# Mutating a nanobody at its interface with DolP

The starting design was a 116-residue nanobody that sat against a largely helical surface of DolP, an outer membrane lipoprotein of *Haemophilus influenzae*.

Target sequence: CVAAVIGGGAVAAKVATDPRTTGTQIDDETLEFKVENAVEKDAQIKAEGRVNAVSYNGRVLLIGQVPNSDVKDTATALAKGVEGVNEVYNELTVSPKISFAQISKDSWLTTQVKSKMFVDGRVKATDVKVISENGEVFLLGNVTQSQANAAADIASKISGVKKVIKVFKYLD

Starting nanobody: QLQLVESGGGLVQAGGSMRLSCAASGTFIPHIMGWHRQAPGKQRELVAKIFRGLTAYDDSVKGRFTISRDNTKNTVYLQMNSLKVEDTAVYYCAADLIPHIRRPYWGQGTQVTVSS

The two are predicted to dock like this:
């Protein structure tokens, strides 16, 4: 469980708060829906925020923008209260919401990273969940350190990527 | 590439009921569908959304509005009961087609006016 920045910026690794790590099968899409609904109950997030929840086997990444650090902390607390959430990685920024143009560019970055990973082959593209937010690319999955480094290297070389954050569970 | 075709709306007395429909014209079923509304001078706000039978509602409409989805027709419905003057707004259908992007496609909107 780490986050890092490469290419257009530094690569940083982050460690999740100490959650249960036992492998229970989790429907990630259902969990994302529930977490986003829970977080959007906060009036400031509802009015002024942009919060996306991305889940990989119950490890939940929060990305987007919120108006202040208290709201950022509230988002973590609300996400942790949802049944099935094992870990929460809060990568929300305290900033205004990003523009439509940036959202469109993020979609393109995600597509390019996935495409390049598929062609490169050093890591099985289906083993890595990819999402982009404000020019930052987040990589999630259960992979070896070598596979994680390969995925991050591929992502960092895509034009327009500001940062690559590795949010992996390492198998080695 | 996606078209959202809304129907319903109009004028209704307070306490009354109305049903909105939204059909997605395209080849594949959107991931999440829902309804938003925008009253004059206010920001567009979520009313209800549905994913695989799971629903979420704004607190102001919970218990009065019901969202449902026809799995075979890519159509979402909003049944609105016990309508209040405060429910007056343009109602927009929304659909998320791209799982990695949280930017819905929007319908053209339909006016709902609740008179007292």
């Amino acid at each position: 469980c780490v986050a890092a920045v490469i290419g257009g910026g530094a690569v940083a690794a982050k460690v999740a708060t100490d959650p249960r790590t036992t492998g229970t099968q989790i429907d990630d899409e259902t969990l994302e829906f529930k977490v986003e609904n829970a977080v959007e109950k906060d009036a400031q997030i509802k009015a002024e925020g942009r919060v996306n929840a991305v889940s990989y086997n119950g490890r939940v990444l929060l990305i987007g923008q919120v108006p202040n650090s208290d709201v950022k902390d509230t988002a973590t607390a609300l996400a942790k209260g949802v049944e099935g959430v094992n870990e929460v990685y809060n990568e929300l920024t305290v900033s205004p919401k990003i523009s439509f143009a940036q959202i469109s560019k993020d979609s393109w970055l995600t597509t390019q990273v996935k495409s390049k990973m598929f062609v490169d082959g050093r890591v099985k593209a289906t083993d890595v969940k990819v999402i982009s937010e404000n020019g930052e690319v987040f990589l999630l999955g259960n992979v070896t350190q070598s596979q994680a480094n390969a995925a991050a290297d591929i992502a960092s070389k895509i034009s327009g990527v500001k940062k690559v954050i590795k949010v992996f569970k390492y198998l080695d | 590439q996606l078209q959202l075709v809304e129907s319903g709306g109009g004028l209704v007395q307070a306490g009354g009921s109305m049903r909105l429909s939204c059909a997605a014209s395209g080849t594949f079923i959107p991931h999440i569908m829902g309804w938003h509304r925008q009253a004059p001078g206010k920001q567009r706000e979520l009313v209800a959304k549905i994913f695989r039978g799971l629903t979420a509602y704004d607190d102001s409409v919970k218990g009065r509005f019901t969202i449902s989805r026809d799995n075979t027709k890519n159509t979402v419905y909003l049944q609105m009961n016990s309508l209040k003057v405060e429910d007056t707004a343009v109602y927009y259908c929304a659909a998320d087609l791209i799982p990695h992007i949280r930017r819905p496609y929007w319908g053209q909107g339909t006016q709902v006016t609740v008179s007292s």

All structures and binding outcomes here were computed, not measured. Numbering runs sequentially along each chain and follows no antibody scheme.

All three binding loops touched DolP. In CDR1, His31 rested on target Glu29 and Ile32 on target Phe33. In CDR2, Lys49, Phe51 and Leu54 also gathered around that phenylalanine, while salt bridges joined Lys49 to target Glu40, Arg52 to target Asp27 and Glu29, and Asp58 to target Lys46. In CDR3, Arg102 paired with target Glu36, and its neighbours reached a helical stretch later in DolP's chain.

Each mutant was built from, and compared with, the best design so far, called the parent sequence.

## Contact residues across the loops

Following R52K, predicted binding to the target was essentially unaltered. The binder's arginine had bridged both Asp27 and Glu29 of DolP, whereas lysine reached only Glu29. Keeping a positive charge beside this acidic patch was apparently enough. As with every tie, the parent sequence was retained.

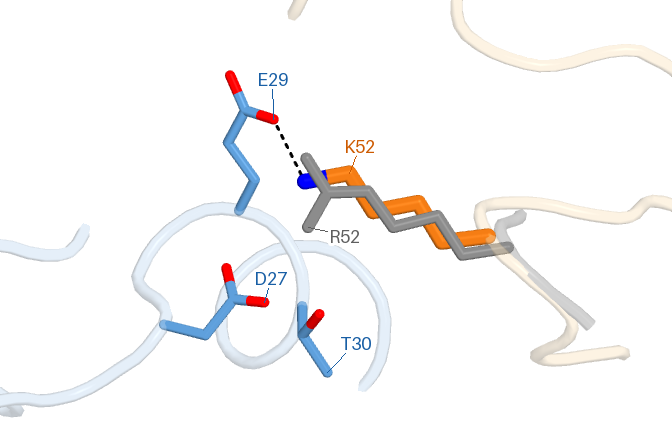
R52K beside target Asp27, Glu29 and Thr30, with the old side chain gray, the new one orange and target residues blue. In every panel, a dashed line is a polar contact in that particular model; the text counts only contacts that most of the models share.

The H100Y variant showed about the same predicted binding. Histidine had leaned on target Lys114, while tyrosine hydrogen-bonded to target Glu32 and lay against the strand residues Asn52, Val54 and Ile131. A richer set of contacts did not make a better design, and the mutation was dropped.

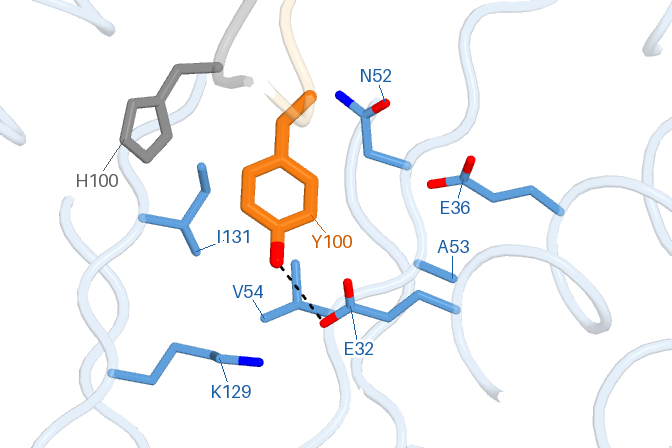
H100Y near target Glu32, Asn52, Val54 and Ile131, with the old binder laid onto the new pose.

Predicted affinity with R52A fell far below that of the parent sequence. No reliable pose emerged, so the new contacts could not be read. Alanine cannot form the salt bridges to target Asp27 and Glu29, and since lysine had been tolerated, the missing charge was the likely cause.

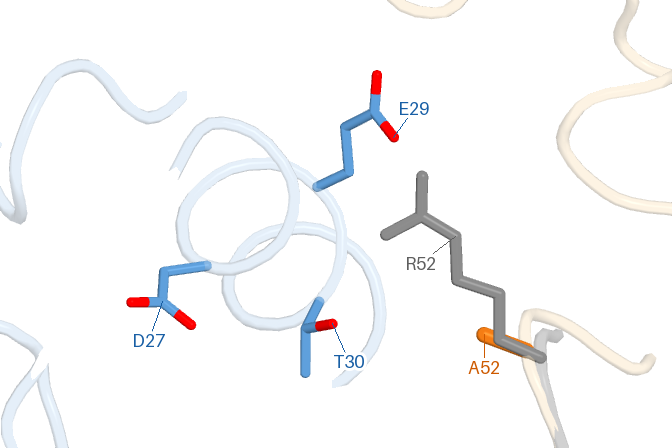
R52A with target Asp27, Glu29 and Thr30.

Following L54F+H100Q+R102H, modelled binding was reduced. Binder Phe54 kept leucine's contacts with target Thr30 and Phe33 and added Lys34. Binder Gln100 left target Lys114 for Glu32, Asn52 and Ile131. Binder His102 still met target Glu36 and Asn52, but a hydrogen bond replaced the salt bridge to Glu36. That may have mattered, although the three mutations could not be judged separately.

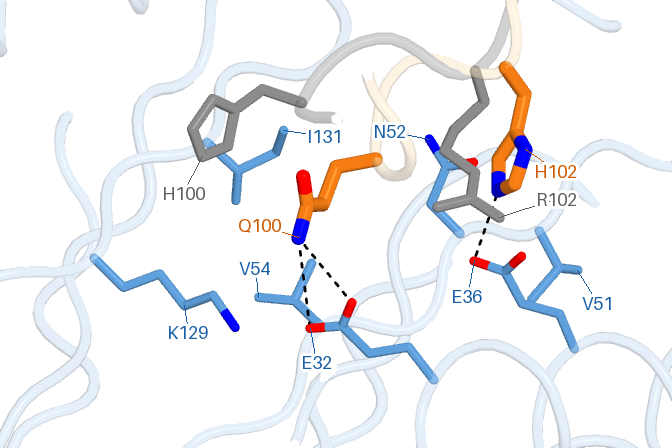
H100Q and R102H among target Glu32, Glu36, Asn52 and Ile131.

The F28I+I32R+R103L variant showed better predicted binding and became the parent sequence. Binder Arg32 stayed against target Phe33 and added a salt bridge to Glu36, as arginine's long stem and charged tip allow. Binder Leu103 lay on target Phe100 and Ile103, as arginine had, and position 28 made no lasting contact before or after. The new salt bridge was a plausible contributor, but no mutant isolated it.

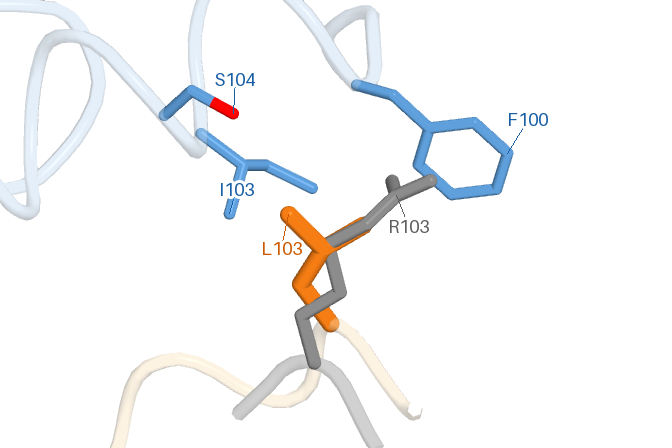
R103L against target Phe100, Ile103 and Ser104.

Computed affinity with H31Y+D96R+L103E declined from the new parent sequence. Binder Tyr31 lost histidine's faint touch on target Glu29, and Arg96 gained a hydrogen bond to target Asn52 where aspartate had no steady partner. Binder Glu103 traded hydrophobic packing for hydrogen bonds to target Ser104 and Ser107. The whole nanobody also shifted, so no single mutation could be blamed.

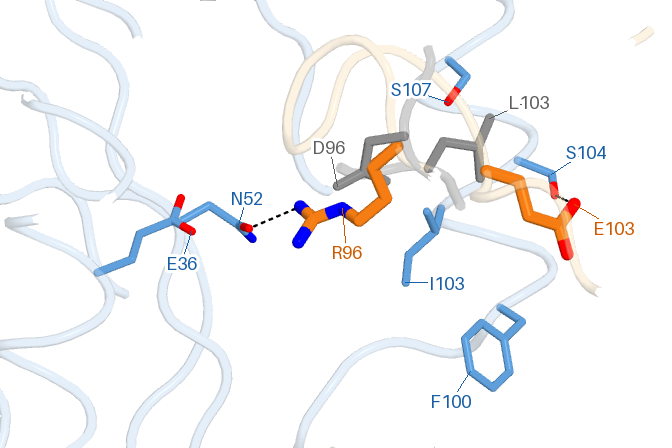
L103E and D96R near target Glu36, Asn52, Ser104 and Ser107, with the old binder superimposed on the new pose.

## Position 55 in CDR2

Following T55D, expected binding was about the same. Aspartate, like threonine, only grazed target Phe33. Elsewhere, binder Arg102 lost its salt bridges to target Glu36 and Glu40 while other residues gained packing, a reminder that individual contacts can come and go without changing the outcome.

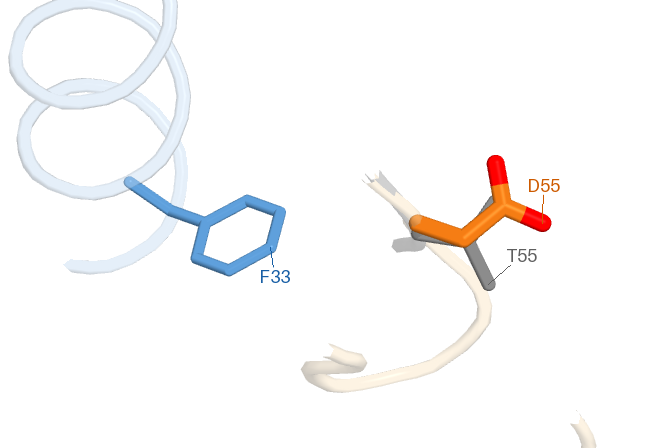
T55D beside target Phe33.

The T55V variant also showed little change in predicted binding. Valine has roughly threonine's shape without its hydroxyl, and it too just brushed target Phe33. With polar, acidic and hydrophobic residues faring alike, this side chain seemed to contribute little. Binder Thr55 stayed.

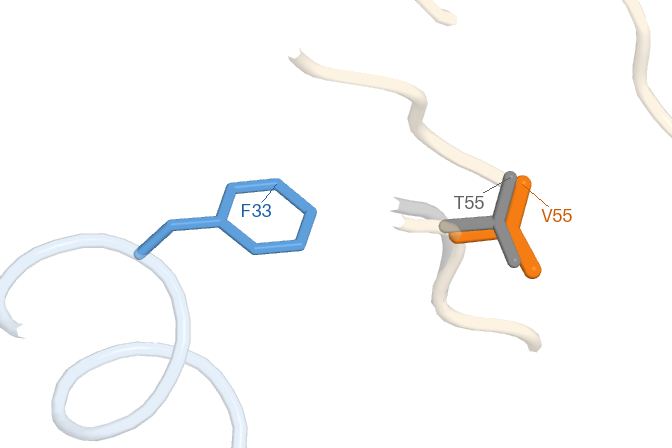
T55V beside target Phe33.

## Along CDR3

Modelled affinity with P104L made no real departure from the parent sequence. Neither proline nor leucine held a steady contact with DolP. Proline restricts the backbone, so the tie suggested that the loop did not depend on that stiffness.

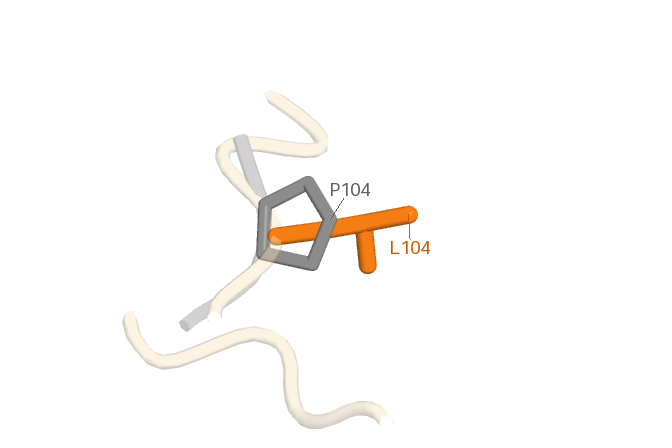
P104L, with no target residue close enough to be drawn.

Following H100Y, now on the updated parent sequence, predicted binding was again essentially unaltered. Here histidine already hydrogen-bonded to target Glu32 and rested on Val54 and Ile131. Tyrosine kept those contacts and added a hydrogen bond to target Lys129, but the backbone bond to target Asn52 disappeared. Either ring appeared to suit the site, and histidine remained.

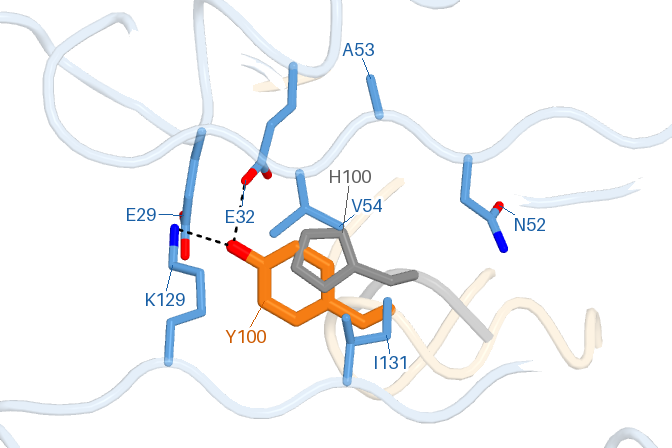
H100Y among target Glu32, Val54, Lys129 and Ile131.

The I28P+D96R+I98T variant showed roughly unchanged computed binding and was not kept. Binder position 28 still had no steady partner, Arg96 formed a new salt bridge with target Glu36, and Thr98 lost isoleucine's light contact with target Ser107. Binder His100 meanwhile gave up packing on target Glu32 and Val54, so gains and losses may have cancelled.

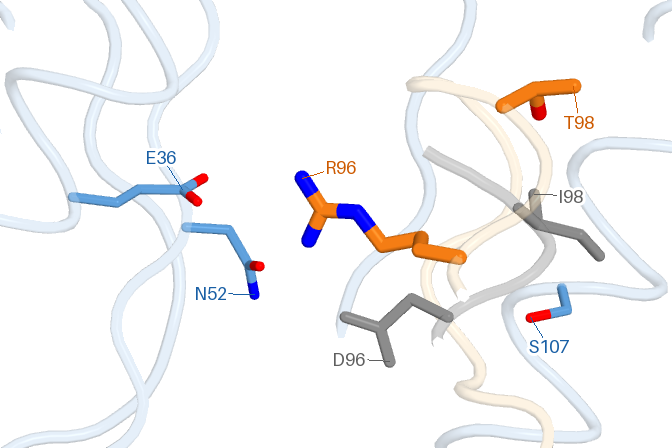
D96R and I98T with target Glu36, Asn52 and Ser107.

Predicted affinity with I101E dropped below that of the parent sequence. Isoleucine had sat against target Ser107, with a backbone hydrogen bond to target Arg50. Glutamate instead formed a salt bridge with target Lys114, touched Thr110 and bonded to the backbone of Gly8. The pose moved, and binder Ala56 came away from target Asn37. Satisfying the new charge seemed to cost more elsewhere than it returned.

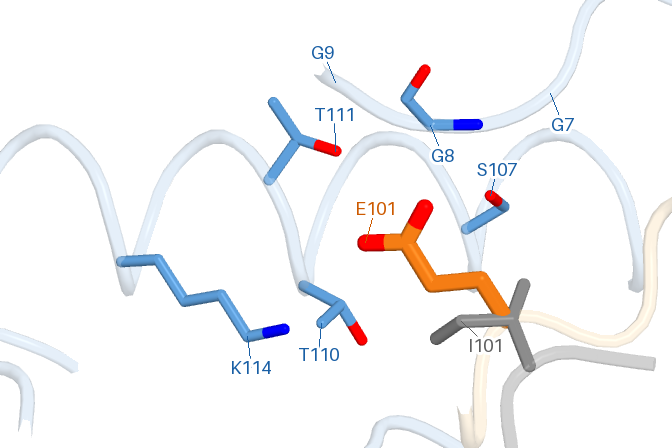
I101E near target Gly8, Ser107, Thr110 and Lys114, with the old binder laid onto the new pose.

Following D96E, modelled binding was slightly enhanced, and the mutation was carried forward. Glutamate keeps aspartate's charge and adds one methylene group. Neither residue touched DolP consistently, so the contacts did not explain this small gain.

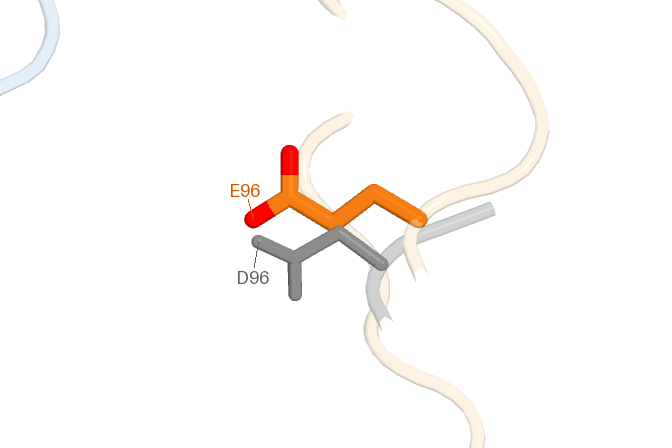
D96E, with no target residue near enough to appear.

The L103E variant showed better predicted binding and became the parent sequence. Leucine had rested on target Phe100. Glutamate lay against target Ser104 and hydrogen-bonded to it, with a backbone hydrogen bond to Ser107, while binder Ile101 gained contact with target Thr110. A carboxylate is a good partner for a serine hydroxyl, which may explain the gain. The same mutation had been part of the poorer H31Y+D96R+L103E mutant, so a setback for a combination did not rule out each of its members.

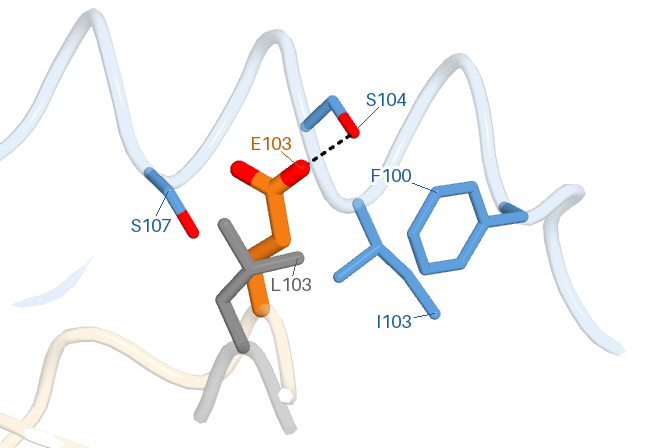
L103E with target Phe100, Ile103, Ser104 and Ser107.

Expected affinity with R102Q declined from this parent sequence. Glutamine kept a hydrogen bond to target Asn52 and found others to Arg50, Ser107 and Ser132, but lacked arginine's salt bridge to Glu36. CDR2 also lost contacts with target Asp27, Thr30 and Asn37. Because the Glu36 bridge had vanished harmlessly in T55D, this wider loosening may have mattered as much as the lost charge.

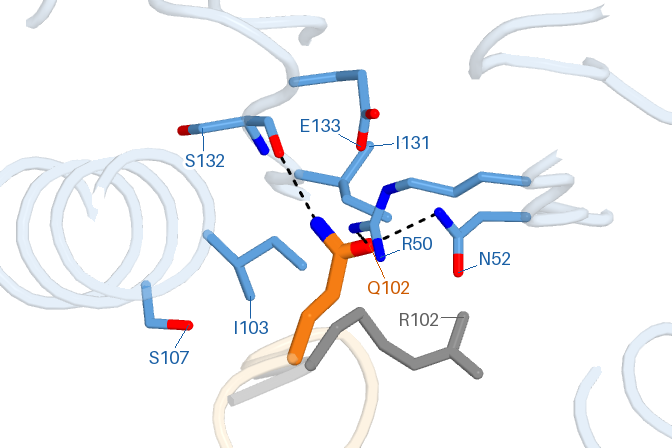
R102Q among target Arg50, Asn52, Ser107, Ile131 and Ser132.

## CDR2 and the helix around target Phe33

Following R52Y, predicted binding was greatly reduced. Tyrosine lay on target Ile26 and made no salt bridges to Asp27 or Glu29. New contacts from binder Thr27 to target Gly7 and Gly8 did not compensate. Together with the lysine and alanine mutants, this suggested that binder position 52 needed positive charge and that bulk was no substitute.

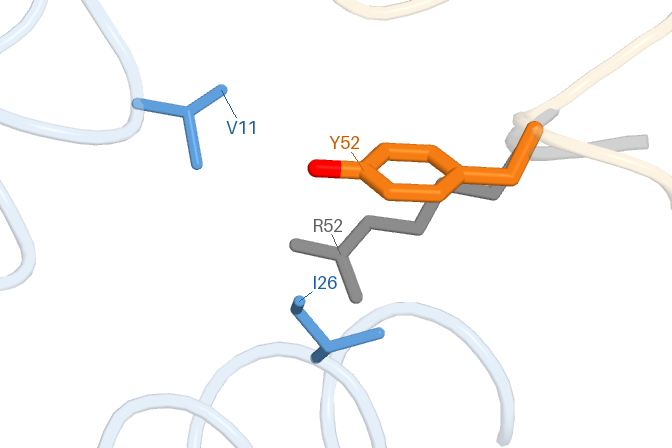
R52Y near target Val11 and Ile26, with the old binder superimposed on the new pose.

The F51H variant showed far poorer modelled binding. Phenylalanine had covered target Glu29, Thr30 and Phe33, whereas histidine touched only Phe33. The nanobody shifted, separating its Arg32 from target Phe33 and breaking the bond between its Lys49 and target Asn37. The smaller, more polar ring probably could not seat the loop on the helix in the same way.

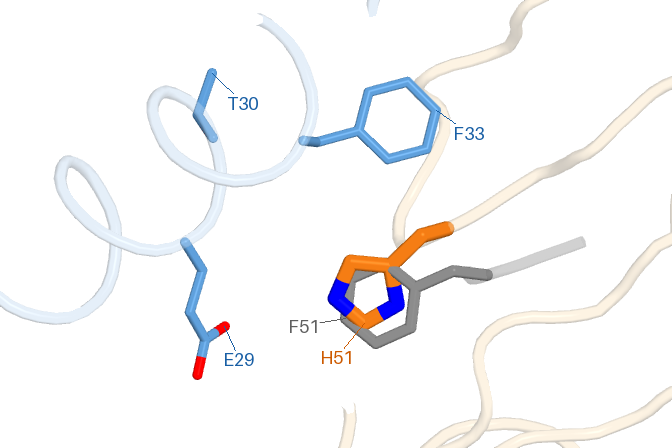
F51H against target Glu29, Thr30 and Phe33.

Computed affinity with K49Y+T55Y+R102T fell far below that of the parent sequence. The mutant could not be placed on DolP with confidence. It lacked both binder Lys49, which had engaged target Phe33, Asn37 and Glu40, and binder Arg102, which had engaged target Glu36 and Asn52. Removing positive charges from opposite an acidic helix was a likely cause, though a bulky tyrosine at the previously marginal position 55 could also have interfered.

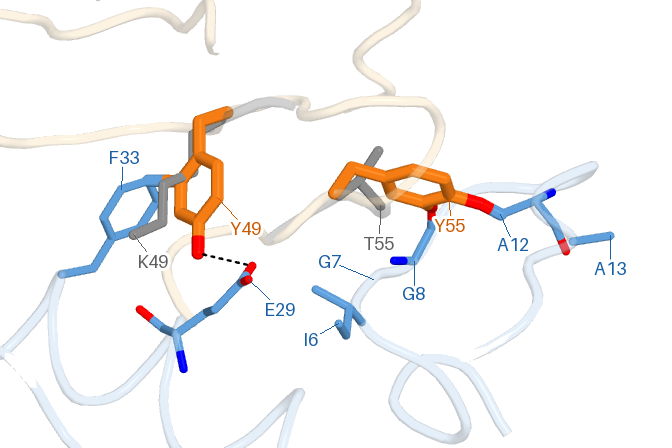
T55Y and K49Y with target residues including Ile6, Ala12, Glu29 and Phe33, with the old binder laid onto the new pose.

## The whole interface

The best design was the parent sequence established by L103E. It carried F28I+I32R+D96E+R103E relative to the start, was predicted to bind far better, and had a confidently modelled interface.

Final nanobody: QLQLVESGGGLVQAGGSMRLSCAASGTIIPHRMGWHRQAPGKQRELVAKIFRGLTAYDDSVKGRFTISRDNTKNTVYLQMNSLKVEDTAVYYCAAELIPHIREPYWGQGTQVTVSS

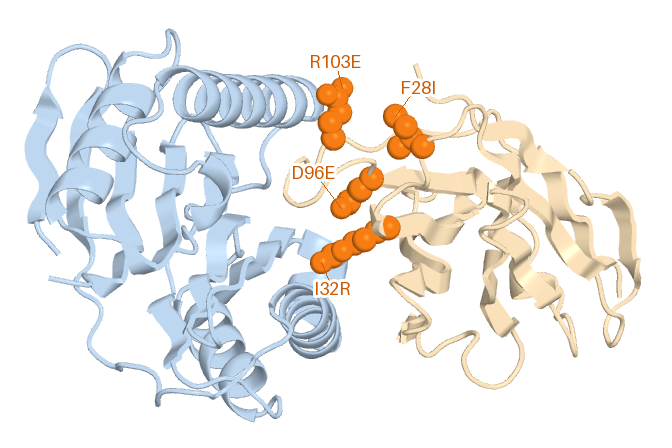
The final complex, with DolP pale blue, the nanobody pale orange and side chains that differ from the start as orange spheres.

The predictions favored a binder that packed around DolP's Phe33 and met the surrounding acidic residues with positive charges. The clearest evidence was in CDR2, for a hydrophobic ring at binder position 51 and arginine or lysine at 52, facing the target's Asp27 and Glu29 patch. Binder Arg102, opposite target Glu36, was preferred to glutamine. Binder Arg32 and Lys49 fitted the same pattern, although they were changed only in combinations.

In CDR3, the predictions favored isoleucine over glutamate at 101, glutamate over leucine at 103 beside the target's serines and, slightly, glutamate over aspartate at 96. They accepted histidine or tyrosine at binder position 100, small side chains at 55, and proline or leucine at 104. They argued against removing the charge at 52 or 102, putting histidine at 51, or gaining a local contact at the price of displacing the rest of the interface.